# Reshaping a minibinder for an XRE-family regulator

The starting design is a 74-residue minibinder with three helices. It lays helix 1 across its target, an XRE-family transcriptional regulator from Hyphomicrobiales, while helix 2 and the following loop make contact alongside.

Target sequence: MGVMDRRRSPIPYEAGKALQELGSNLKTARLRRNMTLEEVAGRIGVHRTTLAQAERGDPAVMAGTYVAALWVYGLTKELADLAAPERDAEGQALESASSRHRARSSLGGMSNDF

Starting binder: DELEDKLDDLQDLIIKLANKKAKKALKKGDLKKVAKYQKALRSVQQFLNTKNPKKFSAKDAIKFYKKQKKLIKQ

The structures described here, and every gain, loss or tie, are computational estimates rather than measurements.

Acidic side chains along the binder's helix 1 face the target's basic K27, R30, R48 and R56. The rest of the contact lies mainly around the target's L31 and its loop from N34 to T36. Each step makes swaps in the binder and compares the result with the reference, the best design up to that point.

## D12N and L41I

D12, in helix 1, forms a salt bridge with the target's R30, rests against T36 and L37, and hydrogen-bonds to the backbone of L37 and E38, despite lying near E38's like charge. L41, in helix 2, leans on the target's N34. How does predicted affinity change with D12N and L41I?

It falls sharply, and no reliable pose emerges. Asparagine keeps aspartate's shape but lacks the charge that pairs with arginine, a plausible cause, though isoleucine's different branching could also contribute. The starting design remains the reference.

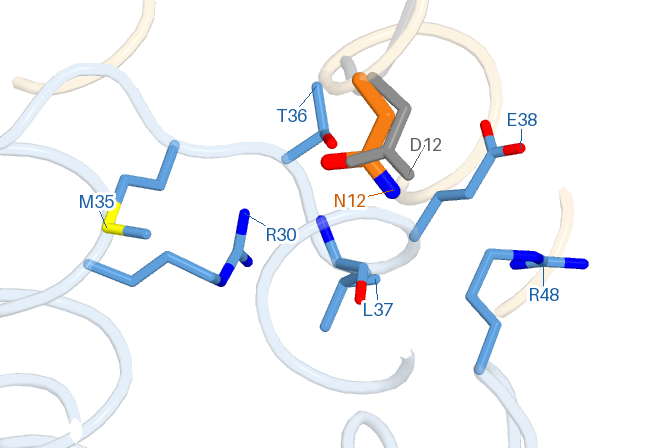
D12N near the target's R30, T36, L37 and E38, with the variant laid onto the earlier pose (old side chain gray, new one orange, target residues blue). Only one of the repeated predictions is pictured each time, with dashes for its possible hydrogen bonds; the description keeps to bonds found in a majority of the models.

## L41F and Q45M

Both positions are in helix 2, where L41 meets the target's N34 and Q45 lies against its L31 and R32. What's the likely effect of L41F and Q45M?

A loss in predicted binding, with the binder's placement now uncertain. An aromatic ring may crowd the loop, or methionine may suit this partly polar patch less well than glutamine. Neither swap is kept.

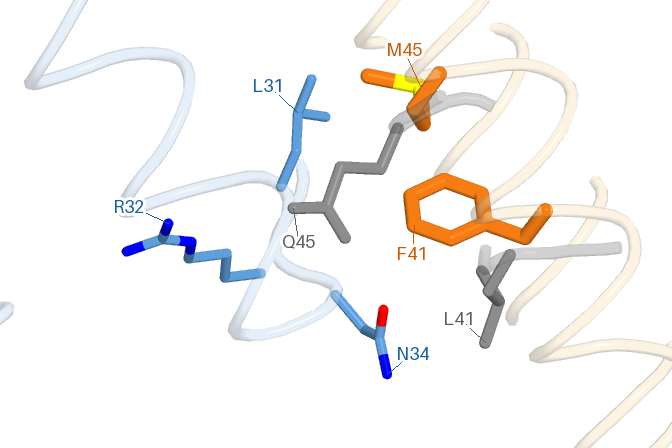
L41F and Q45M by the target's L31, R32 and N34, with the variant laid onto the earlier pose.

## Q45R and L48V

Q45 touches the target's L31 and R32, and L48, in the loop after helix 2, touches its K27 and L31. How would Q45R and L48V change the interaction?

They are predicted to strengthen it. Both new residues keep those contacts, and R45 adds a hydrogen bond to the target's N34. Arginine can pack with its long stem while its tip reaches a polar partner, though the smaller valine may deserve credit too. This becomes the reference.

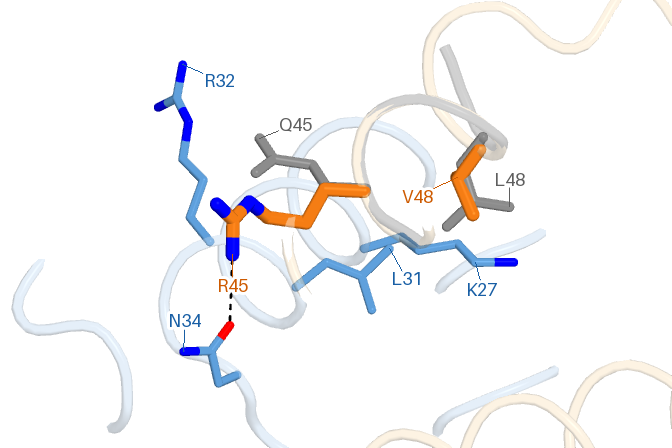
Q45R and L48V beside the target's K27, L31, R32 and N34.

## E4K and I15F

Near the beginning of helix 1, E4 lies against the target's R56 and forms a salt bridge with it. Farther along, I15 nestles against the target's N34 and T36. What happens to predicted affinity with E4K and I15F?

It drops steeply, and the modelled pose is unreliable. Lysine would turn an attraction to R56 into repulsion, and phenylalanine may be too bulky for the loop. Both are discarded.

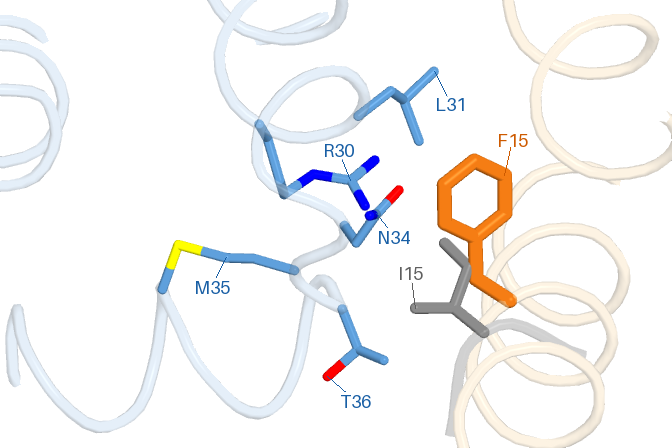
I15F next to the target's R30, L31 and loop residues N34 to T36.

## I15K and L41A

I15 and L41 both supply nonpolar surface to the target's N34, and I15 also reaches T36. What are I15K and L41A likely to do?

They bring a large loss in computed binding, without a dependable pose. A charge at 15 and a mere methyl group at 41 probably strip away much of the packing around this loop. The reference stands.

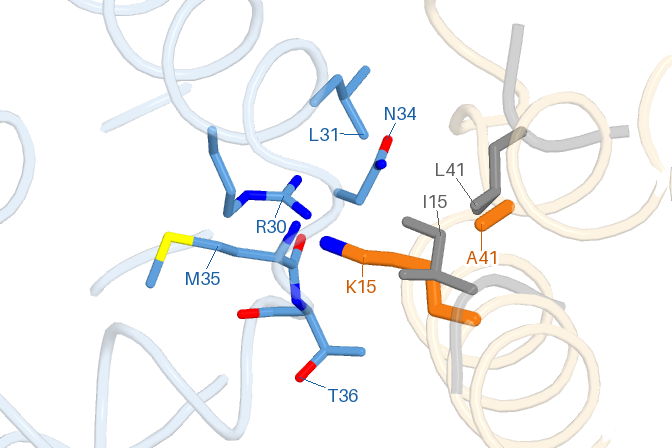
I15K and L41A around the target's L31, N34, M35 and T36, with the variant laid onto the earlier pose.

## E4T and I15L

E4 pairs with the target's R56, while I15 sits on its N34 and T36. How would the milder chemistry of E4T and I15L affect the interaction?

It is expected to weaken it. T4 still touches R56 but cannot form the salt bridge. L15 keeps the target's T36 and trades N34 for L31, suggesting that branching matters even at equal size. Either change could be responsible, and neither is adopted.

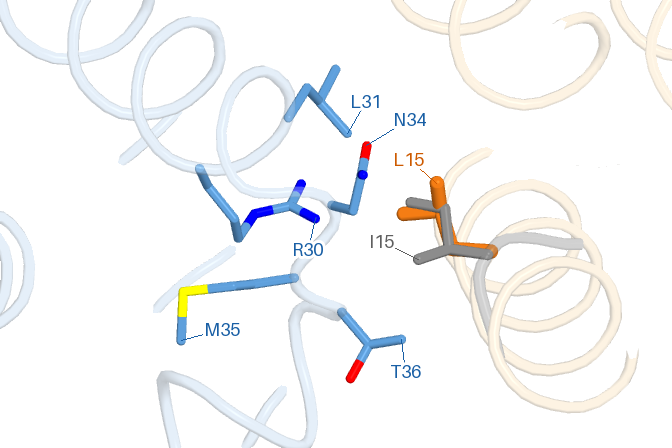
I15L among the target's L31, N34, M35 and T36.

## E4R and N19M

E4 offers a negative charge to the target's R56, and N19, also in helix 1, hydrogen-bonds to the backbone of the target's N34. Where does predicted affinity go with E4R and N19M?

It falls a long way, and the binder cannot be placed with confidence. Arginine would set like charges together, while methionine has no amide to maintain the backbone bond. The pair is dropped.

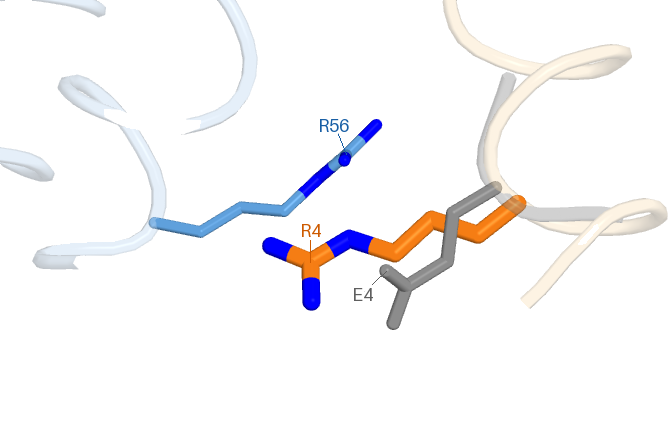
E4R by the target's R56, with the variant laid onto the earlier pose.

## I15V and Q38I

I15 contacts the target's N34 and T36, while the binder's Q38, in helix 2, only grazes N34. What's the likely effect of I15V and Q38I?

Binding is predicted to decline. V15 keeps the same partners, but I38 makes no lasting contact. R45 loses its hydrogen bond to the target's N34, and D12 no longer sits close to the target's E38. The shorter valine may fill the space less well, although Q38I clouds that reading. The reference is unchanged.

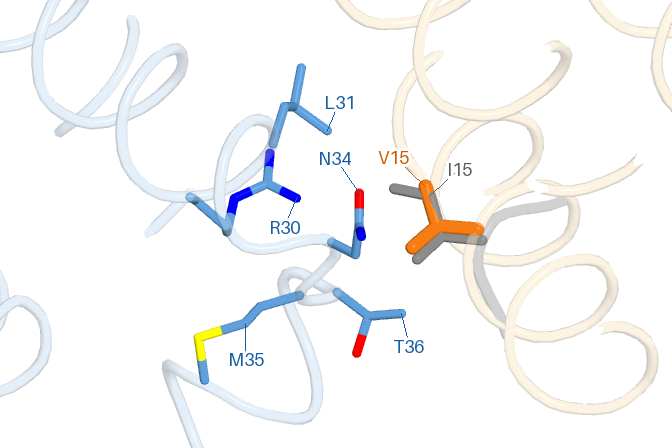
I15V facing the target's L31, N34, M35 and T36.

## I15V and K16A

Next to I15 and its contacts with the target's loop, K16 forms a salt bridge with the target's E38. How would I15V alter the interaction when paired with K16A?

The pair is predicted to weaken it. V15 again touches the target's N34 and T36, and R45's hydrogen bond again disappears. A16 gives up the salt bridge and just brushes T36. Lost charge pairing and looser packing are both plausible causes, and neither swap stays.

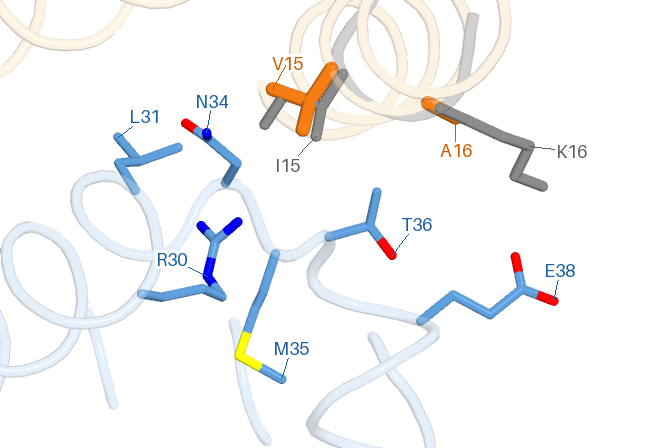
I15V and K16A near the target's N34, T36 and E38.

## L17E and A22L

L17 and A22 belong to helix 1, but neither makes sustained contact with the target. How does predicted affinity respond to L17E and A22L?

It rises. The new side chains also stay clear of the target, and the hydrogen bonds from Q11 to the target's R30 and from R45 to its N34 vanish. The contacts do not explain the gain, which might arise within the binder's own fold. This design takes over as the reference.

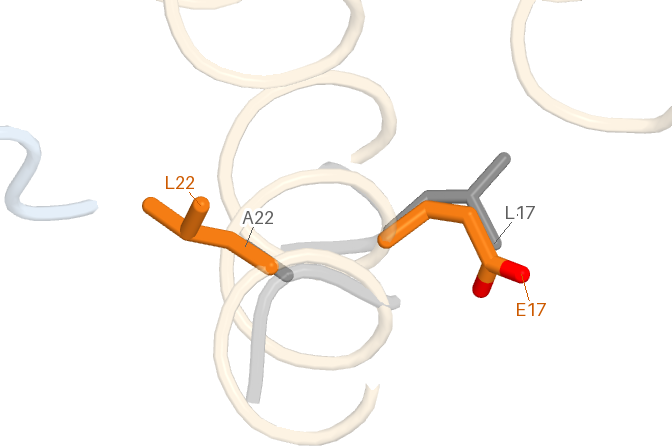
L17E and A22L, with no target residue near enough to draw.

## Q11E and I72V

In the current reference, Q11 in helix 1 hydrogen-bonds to the target's K27. I72, in helix 3, has no regular partner on the target. What is the likely result of Q11E and I72V?

Predicted binding weakens. V72 stays out of contact, while E11 forms salt bridges with the target's K27 and R30 and touches L31. However, D8 loses its bridge to K27, D12 its bridge to R30, and D5 its bridge to the target's R56. The added acid seems to compete with its neighbours for partners. The swaps are set aside.

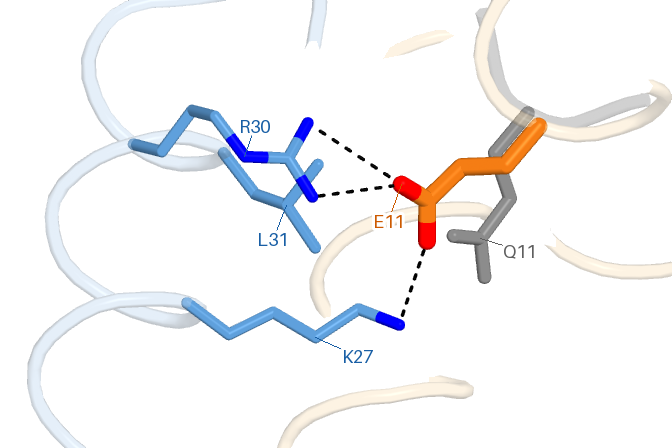
Q11E alongside the target's K27, R30 and L31.

## K6Q and T50L

Neither K6, in helix 1, nor T50, in the loop after helix 2, consistently touches the target. How would K6Q and T50L change the interaction?

They aren't expected to change it much. V48 picks up a contact with the target's T28, but both swapped positions remain off the interface, which fits the tie. The reference holds.

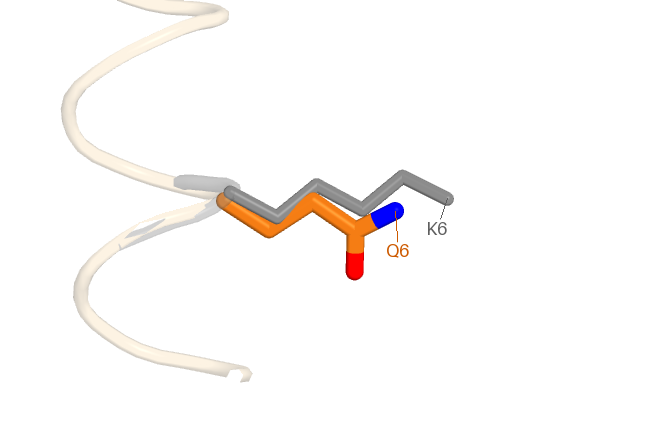
K6Q, with no target residue within drawing range.

## N52M and Y65F

N52, in that same loop, and Y65, in helix 3, also lack lasting target contacts. What becomes of predicted affinity with N52M and Y65F?

It falls sharply. Neither replacement engages the target, and the loss of I15's contact with the target's M35 seems too small to explain the drop. The removed polar groups may help support the binder's shape. Both swaps are left behind.

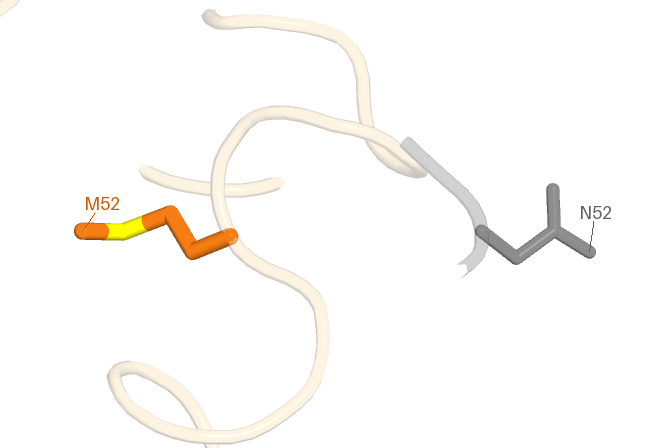
N52M with the old binder laid onto the new pose and no target residue close enough to draw.

## D5E and R45K

D5, in helix 1, forms a salt bridge with the target's R56. R45 lies against the target's L31 and R32 and now hydrogen-bonds to L31's backbone. What's the likely effect of D5E and R45K, which preserve both charges?

A large loss in modelled binding. E5 no longer holds on to the target, and K45 keeps the packing but loses the hydrogen bond. Charge alone appears insufficient: aspartate's shorter reach, arginine's broad tip or both may matter. The reference stays.

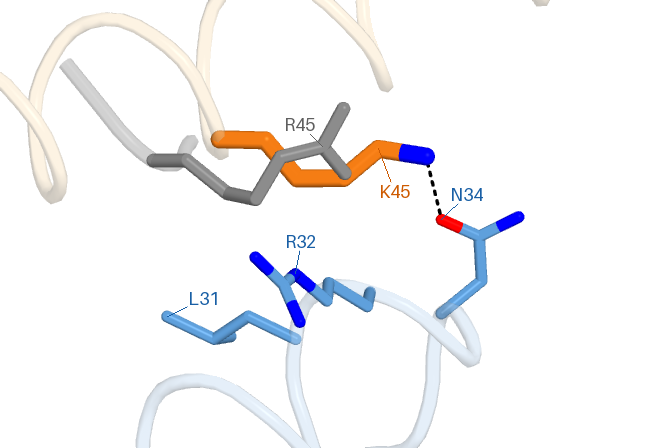
R45K against the target's L31, R32 and N34.

## D1S and I72V

D1, at the binder's amino terminus, just skims the target's R56, and I72 is off the interface. How would D1S and I72V affect the interaction?

They are expected to strengthen it. S1 skims R56 as before and V72 makes no steady contact, so the interface offers no explanation. I72V also accompanied Q11E, but it is never tried alone and its share is unknown. This becomes the reference.

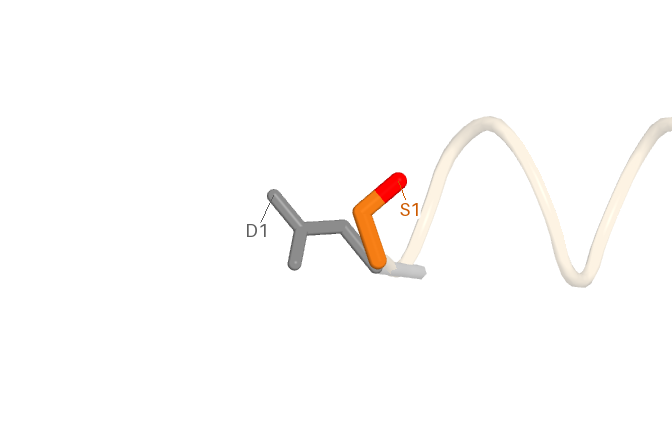
D1S, with no target residue close enough to show.

## N49Q and F56M

N49, in the loop after helix 2, hydrogen-bonds to the target's S24 and T28 and rests on S24. The binder's F56, also in a loop, has no persistent target contact. How does predicted affinity shift with N49Q and F56M?

It falls. Q49 only leans on T28, without the hydrogen bonds, and M56 stays out of contact. Elsewhere, Q11, I15 and V44 lose their links to the target's K27, M35 and L31 respectively, and D12 sits near the like charge of the target's E38. Glutamine's extra length may misplace the amide, or F56M may unsettle the fold. Neither is retained.

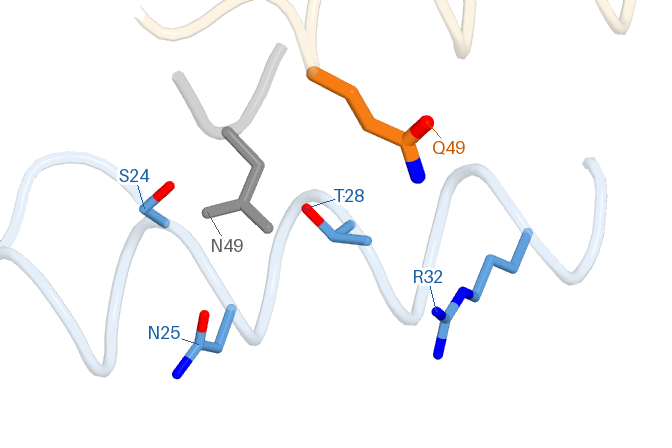
N49Q near the target's S24, N25, T28 and R32.

## The resulting design

The best design carries D1S, L17E, A22L, Q45R, L48V and I72V. It is predicted to bind far better than the start, and its modelled interface is confident.

Final binder: SELEDKLDDLQDLIIKEANKKLKKALKKGDLKKVAKYQKALRSVRQFVNTKNPKKFSAKDAIKFYKKQKKLVKQ

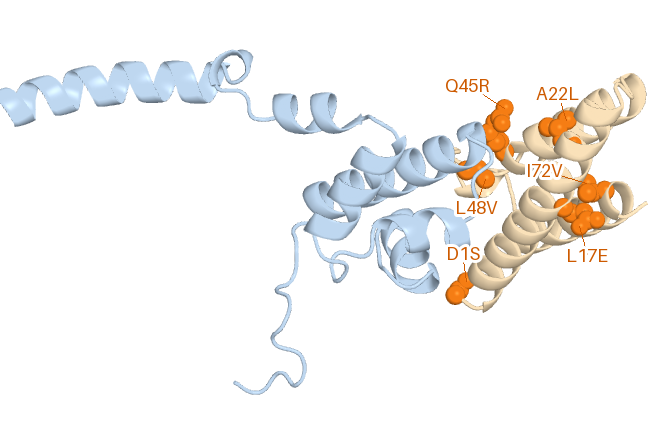
The whole final complex, with the target pale blue, the binder pale orange and side chains that differ from the start as orange spheres.

## What this target wants

Because swaps come in pairs, preferences at single positions are inferences. The predictions favor an acidic face on helix 1: E4, D5 and D8 for the target's R56, D8 also for K27, D9 for R48, and D12 for R30 and the nearby backbone. The binder's K16 complements the target's E38, and a neutral Q11 seems to suit the space among the acids.

Around the target's L31 and its loop from N34 to T36, they favor closely fitted nonpolar side chains, with isoleucine at 15, leucine at 41 and valines at 44 and 48, plus arginine at 45. Short amides supply hydrogen bonds, from N19 to the target's N34 backbone and from N49 to its S24 and T28.

The predictions argue against a positive charge at 4, a neutral residue at 12, an extra acid at 11, and changes of size or branching at 15 and 41. Even similar side chains at 5, 45 and 49 call for caution, as does removing the polar groups of N52 and Y65, since positions off the interface can move predicted binding in either direction.